The target is a transcriptional regulator from Nocardiaceae.

Target sequence: MANPHRLTTDQVIDLIKEETGTELSVSTFRGYVSRGQAPAPVEKIGRTPLWKRSEIVKWANNRPGQGARTDIRKPRRRRAE

Starting antibody Fv, with heavy and light chains each numbered sequentially: VH: QVQLQESGPGLVKPSETLSLTCTVSGFSVTGYNLHWVRQAPGKGLEWLGVISSERSTFYNTPFTSRLTISVDTSKNQFSLKLSSVTAADTAVYYCARENSALRIHWGQGTLVTVSS VL: EIVLTQSPDFQSVTPKEKVTITCRASQSVGDDLHWYQQKPDQSPKLLIKHVNYLESGIPSRFSGSGSGTDFTLTINSLEAEDAATYYCQQDESAEDTFGQGTKLEIK

Predicted structure:
Amino acid sequence: MANPHRLTTDQVIDLIKEETGTELSVSTFRGYVSRGQAPAPVEKIGRTPLWKRSEIVKWANNRPGQGARTDIRKPRRRRAE
Amino acid sequence: QVQLQESGPGLVKPSETLSLTCTVSGFSVTGYNLHWVRQAPGKGLEWLGVISSERSTFYNTPFTSRLTISVDTSKNQFSLKLSSVTAADTAVYYCARENSALRIHWGQGTLVTVSS
Amino acid sequence: EIVLTQSPDFQSVTPKEKVTITCRASQSVGDDLHWYQQKPDQSPKLLIKHVNYLESGIPSRFSGSGSGTDFTLTINSLEAEDAATYYCQQDESAEDTFGQGTKLEIK
Repeated sequence: MANPHRLTTDQVIDLIKEETGTELSVSTFRGYVSRGQAPAPVEKIGRTPLWKRSEIVKWANNRPGQGARTDIRKPRRRRAE
Repeated sequence: QVQLQESGPGLVKPSETLSLTCTVSGFSVTGYNLHWVRQAPGKGLEWLGVISSERSTFYNTPFTSRLTISVDTSKNQFSLKLSSVTAADTAVYYCARENSALRIHWGQGTLVTVSS
Repeated sequence: EIVLTQSPDFQSVTPKEKVTITCRASQSVGDDLHWYQQKPDQSPKLLIKHVNYLESGIPSRFSGSGSGTDFTLTINSLEAEDAATYYCQQDESAEDTFGQGTKLEIK
């Protein structure tokens, strides 16, 4: 199903860089997905996995452990602990 | 610096085709979702349609028979054509580009008046 | 088609007051609900994406909440510069829609 708001892996990497300044490799992100540490794709077109933009935005801004406390663009007063 | 600029006739006669071009500078149109949005005087925003980064088009349902959005990559432009216009199509027309992170850049808008 | 209905249509407000604007969707949009600000004679400006993530450069007095069909934009202490029209927008479907707008004026 084509939806202009579904992201390919490369678009996910671009989004994460825009949101956090962090540049992940494709292999690193795929590793997170396979270990259940990043959102799973919500669709596939052929063999191309697609992600929901809202899930990646949420994940990028709330990543556990690594760099999560340095995101100056995140509204801190709404962050739940 | 990223800029979008709408251009086209400010006056269009009823039943004719409204044609606008958005000229983009500071980035290529390739790889972005490209939108048209309009606003009738004193009214709210109305989404017209998008041509996606993969070049699929999606139109607001009332416009599907009249609206065409297209891209000219060589000129770094994208365009709107709205056929069979009436006075109800008088509005400020905006172009906009969207990246994967929902970072959006808007044109300044151009008023198109549909009148005899 | 997903219809977004905002409330109120218009509100006259005193500076430093807390302002709440609601947006109701005709069917679930999940968290694909965004808020825009538009000042007179200006292009729309994205304030909040995906319910509650502030866009870069937006003051922290703006916040968003909700899920599914019921969403709220809050301005915690209104500033004079916040006089504008506010729109919710959804892109859960392939067809985007905007709410009808809420105009805020300063008393």

The structures and binding effects described here may be plausible, but all are computed and none is measured.

The first candidate carries heavy Asn33→Gln, in CDR-H1, and comes out behind the starting design in the prediction. Both amides hydrogen-bond to the backbone of target Pro4, and the longer glutamine also rests against that proline. Elsewhere, light Asp91 gains a backbone hydrogen bond to target His5, while light His50 loses its packing against target Arg53. This trade does not clearly explain the drop. The starting design remains the incumbent, the best so far and the base for the next mutation.

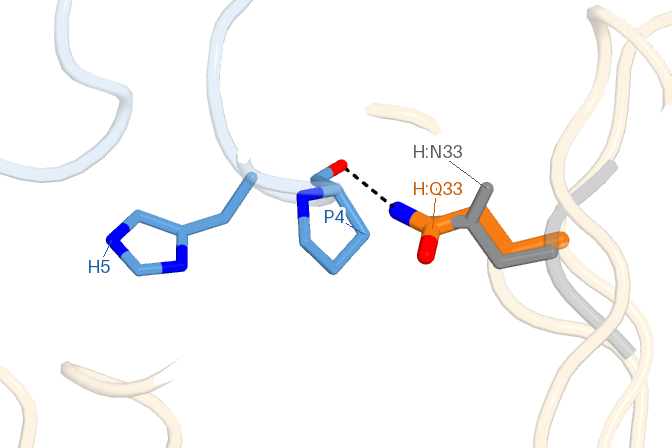
Heavy Asn33→Gln beside target Pro4 and His5, with the old side chain in gray, the new one in orange and target residues in blue. Throughout, dashed lines are the polar contacts of just the one model drawn; the text goes by what most predictions agree on, which may be fewer bonds.

With heavy Ala101→Leu + heavy Leu102→Trp + light Asn52→Gln, predicted affinity falls sharply. In the incumbent's CDR-H3, heavy Ala101 sits against target Leu15 and Glu18, and heavy Leu102 against target Arg53; light Asn52 has no stable partner. The candidate cannot be placed reliably on the target. Two enlarged neighbours may crowd the target's helices, but no single mutation can be blamed.

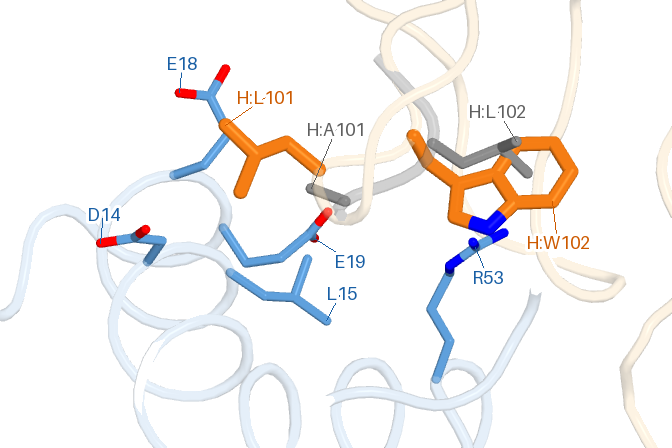
Heavy Ala101→Leu + heavy Leu102→Trp, with target Leu15, Glu18, Glu19 and Arg53.

Light Asp96→Gln, in CDR-L3, comes out ahead in the prediction. The aspartate's hydrogen bond to target His5 gives way to a glancing contact with target Pro4 and His5. The binder shifts, however, bringing heavy Glu98 against that histidine, and target Arg53 gains a salt bridge from light Asp32 and a hydrogen bond from light His34. The benefit probably comes from this rearrangement. The candidate becomes the incumbent.

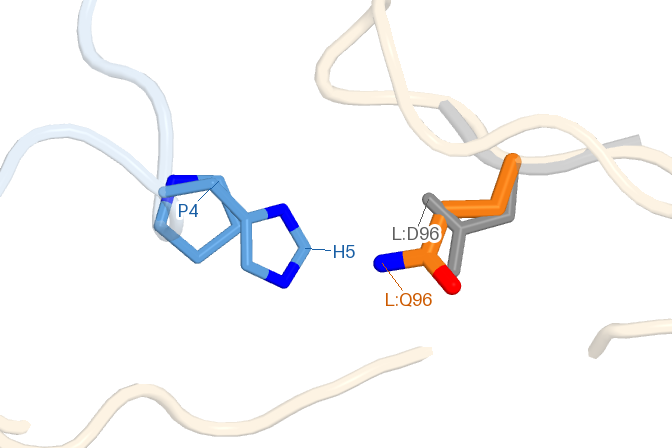
Light Asp96→Gln near target Pro4 and His5.

Light Asn52→Ser + light Tyr53→Phe, both in CDR-L2, leaves predicted affinity about level. Phenylalanine keeps the ring against target Val57 and Asn61 but lacks the hydroxyl for a hydrogen bond to target Asn62. The serine loses a faint contact with target Arg78, and the shifted binder also lets go of target Ala80. These contacts appear dispensable, and the incumbent stays.

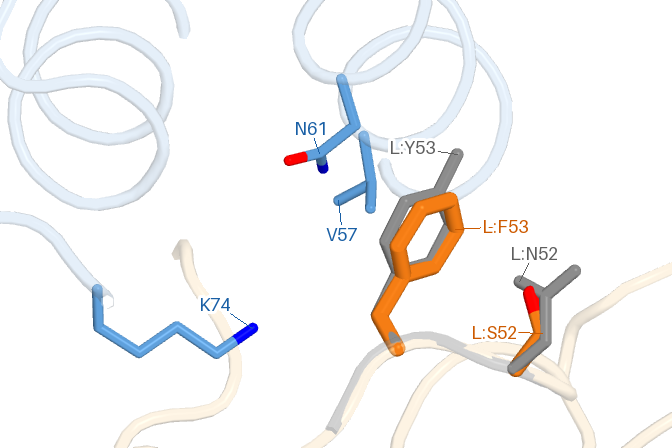
Light Asn52→Ser + light Tyr53→Phe with target Val57, Asn61 and Lys74, the old binder overlaid on the new pose.

Heavy Ala101→Phe + light His50→Tyr comes out behind in the prediction. The phenylalanine keeps target Leu15 and reaches target Glu19 and Val57, but leaves target Glu18. The tyrosine still hydrogen-bonds to target Arg53 without lying against it. As the binder moves, heavy Arg103 loses its salt bridge to target Glu18, and light Asp32 and His34 lose their bonds to target Arg53. The larger rings may cost more in polar pairings than they add in buried surface.

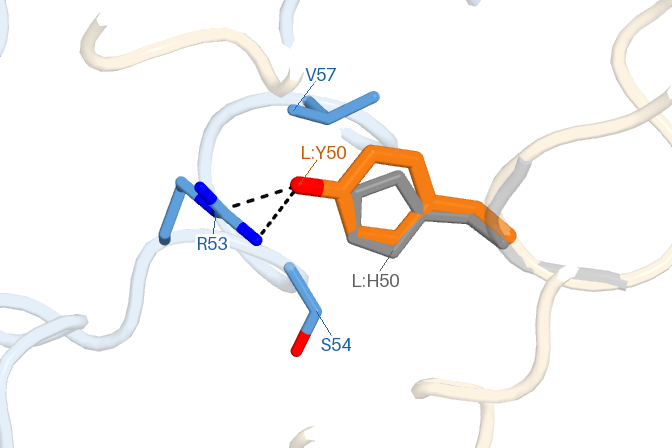
Light His50→Tyr with target Arg53, Ser54 and Val57, the old binder overlaid on the new pose.

For heavy Arg103→Asp, in CDR-H3, predicted affinity falls. A salt bridge to target Glu18 is replaced by two negative charges close together, and heavy Ala101 slips off target Leu15. Exchanging attraction for repulsion is the likely cause.

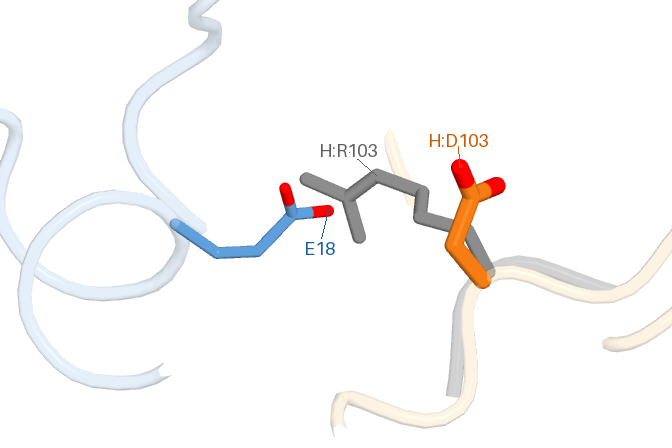
Heavy Arg103→Asp beside target Glu18, the old binder overlaid on the new pose.

The candidate with heavy Asn33→Tyr + heavy Ala101→Asn comes out far behind in the prediction. One mutation puts a large ring where an amide bonded to the backbone of target Pro4; the other puts a polar group where a methyl met target Leu15. Either could be a poor fit, but the modelled complex is too uncertain to tell.

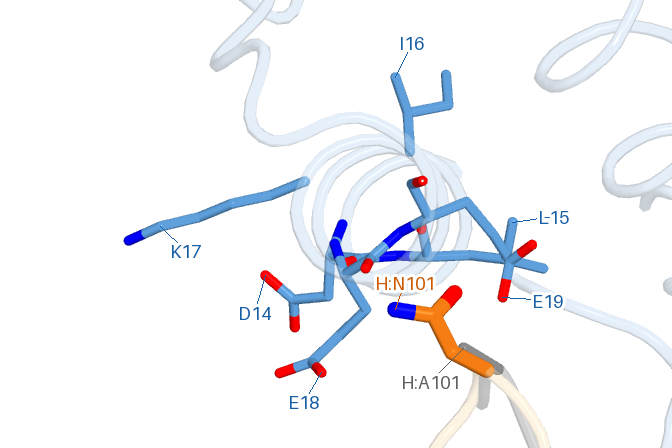
Heavy Ala101→Asn by target Asp14 through Glu19, the candidate superimposed on the incumbent's pose.

Heavy Ala101→Arg + heavy Leu102→Ile + light Tyr53→Asn brings a steep fall in predicted affinity. Arginine might seem suited to target Glu18 and Glu19, but it needs much more room than alanine. The isoleucine replaces a leucine that now only grazes target Arg53, and the asparagine removes the ring covering target Val57 and Asn61. No dependable binding arrangement emerges, so the causes cannot be separated.

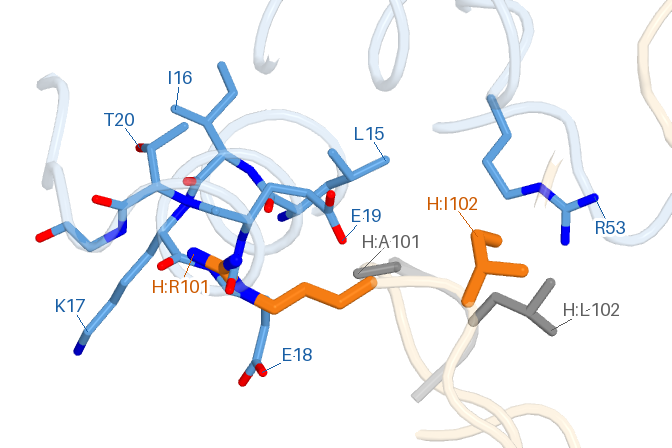
Heavy Ala101→Arg + heavy Leu102→Ile with target Leu15, Glu18, Glu19 and Arg53, the candidate superimposed on the incumbent's pose.

Next, heavy Asn33→Leu + heavy Glu98→Gly + light His50→Gln comes out far behind in the prediction. In the incumbent, heavy Asn33 bonds to target Pro4, heavy Glu98 engages target His5 and pairs with target Arg53, and light His50 lies across target Arg53, Ser54 and Val57. The candidate's placement is unresolved. It plausibly strips out too much polar anchoring at once, and glycine may also loosen CDR-H3.

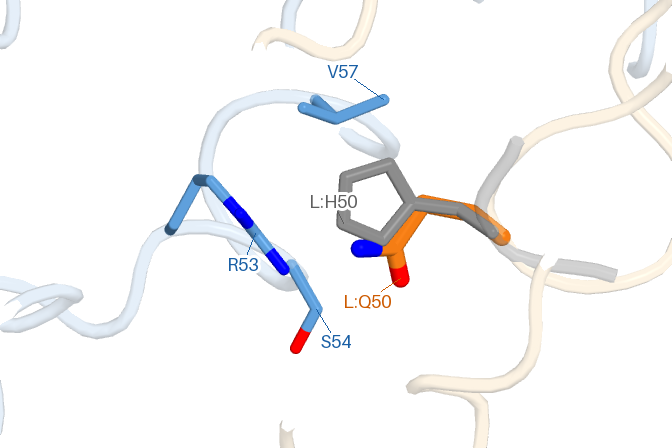
Light His50→Gln with target Arg53, Ser54 and Val57, the candidate superimposed on the incumbent's pose.

With heavy Ser52→Lys + heavy Leu102→Asn, predicted affinity falls a long way. The original residues only brush target Pro4 and Arg53, respectively, and the new ones cannot be located with confidence, so contacts explain little. A long charged chain in CDR-H2 or a lost hydrophobic group in CDR-H3 could disturb the loops themselves.

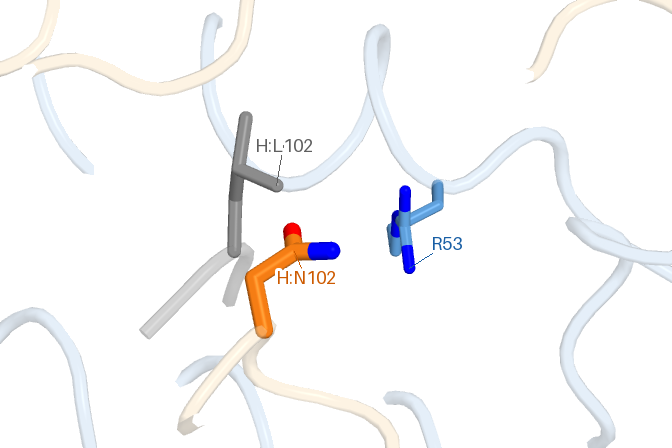
Heavy Leu102→Asn near target Arg53.

Heavy Asn33→Thr + heavy Ser100→Pro comes out behind in the prediction by a wide margin. The shorter threonine loses the hydrogen bond to target Pro4. Proline lies against target Gln11, giving up the serine's hydrogen bond to that residue's backbone and its contact with target Leu7. The binder shifts, and heavy Phe58 leaves target Ala2. This pair alone does not show which mutation is costly.

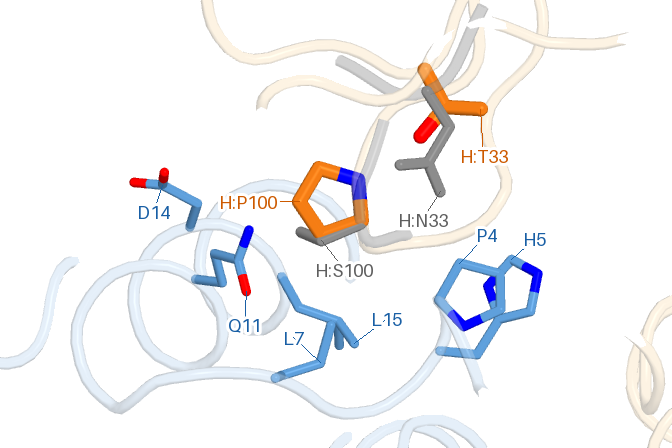
Heavy Asn33→Thr + heavy Ser100→Pro with target Pro4, Leu7, Gln11 and Leu15.

For heavy Asn33→His + light Asp91→Thr, predicted affinity falls. Histidine preserves the hydrogen bond to target Pro4 and adds packing there. Threonine, in CDR-L3, stays against target His5 but loses the backbone hydrogen bond to it and the salt bridge to target Arg53. In the altered pose, light Asp32 and His34 also release that arginine, whose loss of partners may account for the result.

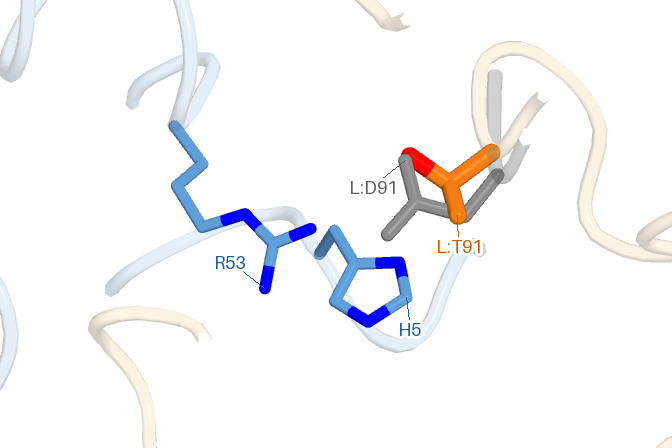
Light Asp91→Thr with target His5 and Arg53.

With heavy Asn99→Thr + heavy Ser100→Pro + light Gly30→Asp, predicted affinity rises. Where the asparagine hardly reached target Glu18, threonine nestles against it and forms a hydrogen bond. Proline trades the serine's contacts for packing against target Gln11 and Leu15, and the new CDR-L1 aspartate pairs with target Lys52, where glycine had no partner. The binder resettles: the backbone of heavy Ala101 bonds to target Glu18, while the salt bridges from heavy Arg103 to that glutamate and from light Asp32 to target Arg53 open.

The credit cannot be divided, and all three mutations pass into the new incumbent. Since proline is acceptable here, heavy Thr33 becomes the likelier culprit in the earlier proline candidate.

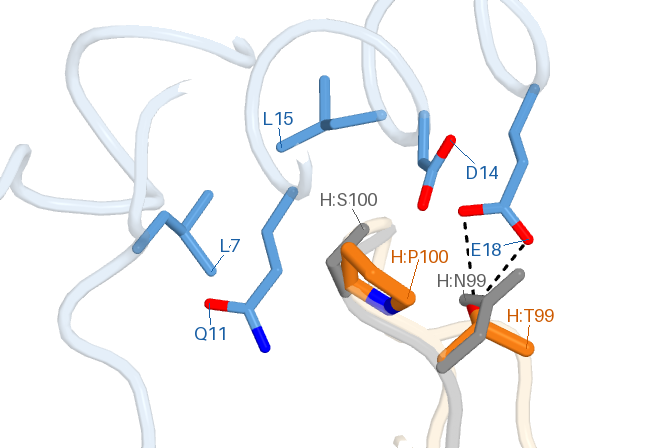
Heavy Asn99→Thr + heavy Ser100→Pro with target Gln11, Asp14, Leu15 and Glu18.

Light Lys49→Asn, a framework mutation, comes out behind in the prediction. Lysine forms a salt bridge with target Glu19, whereas the short, neutral asparagine merely skims target Val57. Heavy Thr99 and Pro100 also lose packing against target Glu18 and Leu15, respectively. The lysine's reach and charge seem to help hold this acidic helix, even from outside the CDRs.

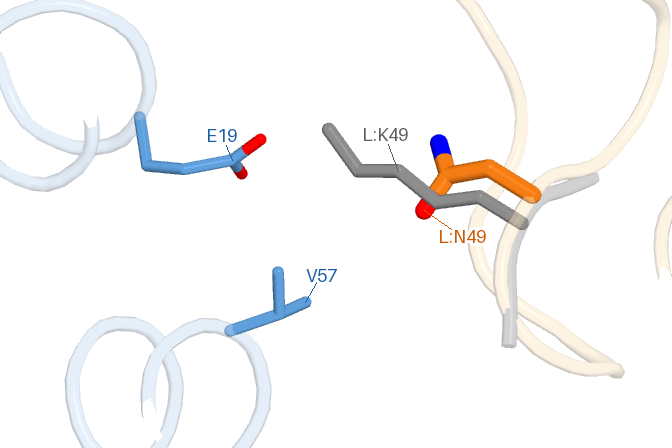
Light Lys49→Asn with target Glu19 and Val57.

Light Asp91→Thr, now on its own, comes out about even in the prediction and is not kept. It again retains packing against target His5 while losing the backbone hydrogen bond there and the salt bridge to target Arg53. That bridge appears expendable, perhaps because heavy Glu98 also pairs with the arginine. Suspicion for the earlier double mutation moves toward heavy His33, although the incumbent has changed since then.

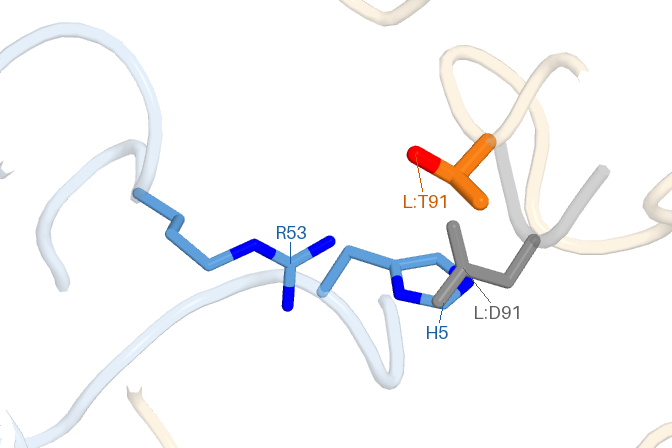
Light Asp91→Thr beside target His5 and Arg53.

With light Asp91→Tyr, predicted affinity falls steeply. Tyrosine keeps the packing and backbone hydrogen bond to target His5 and loses the salt bridge to target Arg53. Threonine lost that bridge without evident cost, so bulk is the more likely problem. Consistent with a disturbed fit, the heavy chain gains contacts at target Asn3, Pro4 and His5, while heavy Pro100 leaves target Gln11 and heavy Ala101 leaves target Leu15.

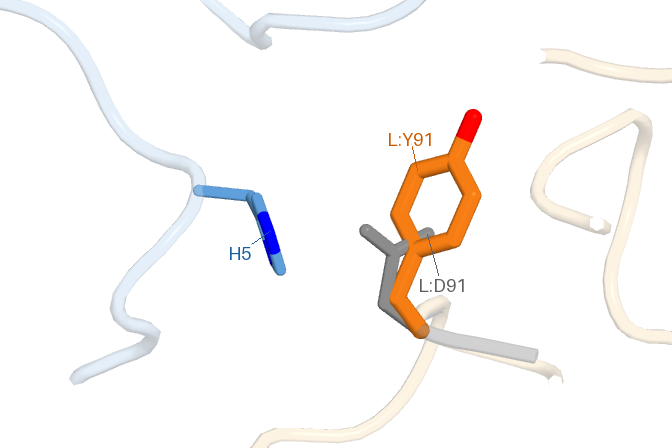
Light Asp91→Tyr beside target His5, the old binder overlaid on the new pose.

Light Ser93→Thr + light Gln96→Asp comes out ahead in the prediction and becomes the incumbent. Light Thr93 makes a backbone hydrogen bond to target His5, which the serine only grazed. The restored aspartate also bonds to that histidine, replacing a glutamine that by now has no lasting contact. Light Tyr53 loses its hydrogen bond to target Asn62. A better grip on target His5 plausibly explains the gain, but neither mutation is isolated, and the earlier benefit of removing light Asp96 suggests that its value depends on its surroundings.

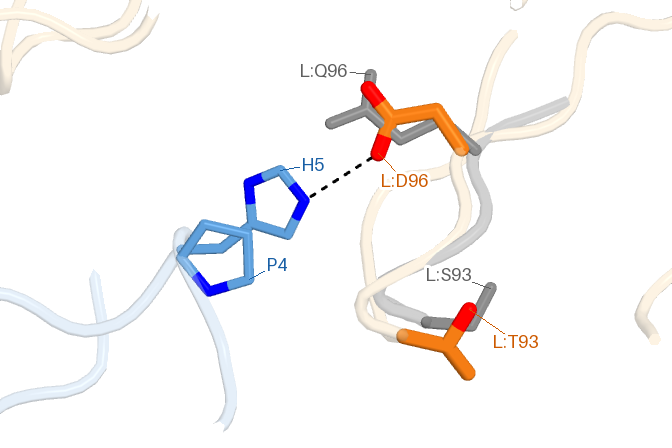
Light Ser93→Thr + light Gln96→Asp with target Pro4 and His5.

Heavy Asn33→Ile + light Asp31→Asn + light Tyr53→Arg produces a large fall in predicted affinity. Isoleucine touches target Pro4 but has no side-chain donor for its backbone. The asparagine bonds to the backbone of target Ser54 and lies against target Ser54 and Lys58. Arginine keeps only target Asn61 from the tyrosine's patch, giving up target Val57 and Lys58. Heavy Ser53 and Thr99 lose their hydrogen bonds to the target, and light Asp30 ends up near the like charge of target Glu55. The damage appears spread across the interface.

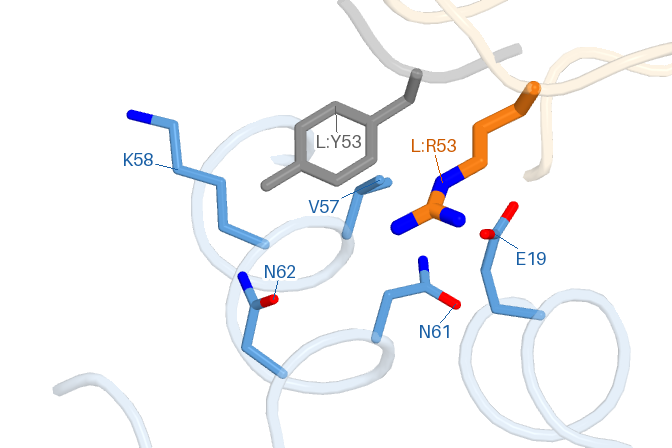
Light Tyr53→Arg with target Glu19, Val57, Lys58, Asn61 and Asn62.

The best design overall carries heavy Asn99→Thr + heavy Ser100→Pro + light Gly30→Asp + light Ser93→Thr, with light position 96 back at its original aspartate. It comes out far ahead of the start in the prediction, and its interface is modelled with confidence.

Final sequence: VH: QVQLQESGPGLVKPSETLSLTCTVSGFSVTGYNLHWVRQAPGKGLEWLGVISSERSTFYNTPFTSRLTISVDTSKNQFSLKLSSVTAADTAVYYCARETPALRIHWGQGTLVTVSS VL: EIVLTQSPDFQSVTPKEKVTITCRASQSVDDDLHWYQQKPDQSPKLLIKHVNYLESGIPSRFSGSGSGTDFTLTINSLEAEDAATYYCQQDETAEDTFGQGTKLEIK

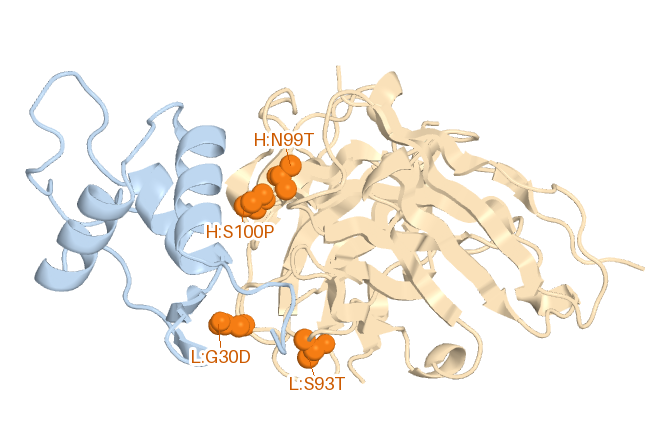
The whole final complex, with the target in pale blue, the binder in pale orange and side chains that differ from the start as orange spheres.

Along the target helix running from Gln11 to Glu19, the predictions favor a compact CDR-H3. Heavy Thr99, Pro100 and Ala101 together fit closely around target Leu15 and hydrogen-bond to target Glu18, while heavy Ser53 bonds to target Gln11. At the target's N-terminus they favor small polar residues: heavy Asn33 for the backbone of target Pro4, and light Thr93 and Asp96 for target His5, with heavy Phe58 supplying a ring against target Ala2 and Pro4.

The favored charges complement the target's. Light Lys49 meets target Glu19, light Asp30, Asp32 and Glu92 surround target Lys52, and heavy Glu98 and light Asp91 meet target Arg53, although threonine serves about as well at light 91. Rings at light 50 and 53 cover the patch around target Val57, and the hydroxyl of light Tyr53 seems optional.

The predictions disfavor an acid at heavy 103, a short neutral replacement for light Lys49 and a bulky ring at light 91. Every candidate that replaces heavy Asn33 or enlarges heavy Ala101 also comes out behind, though only heavy Asn33→Gln shows this without accompanying mutations.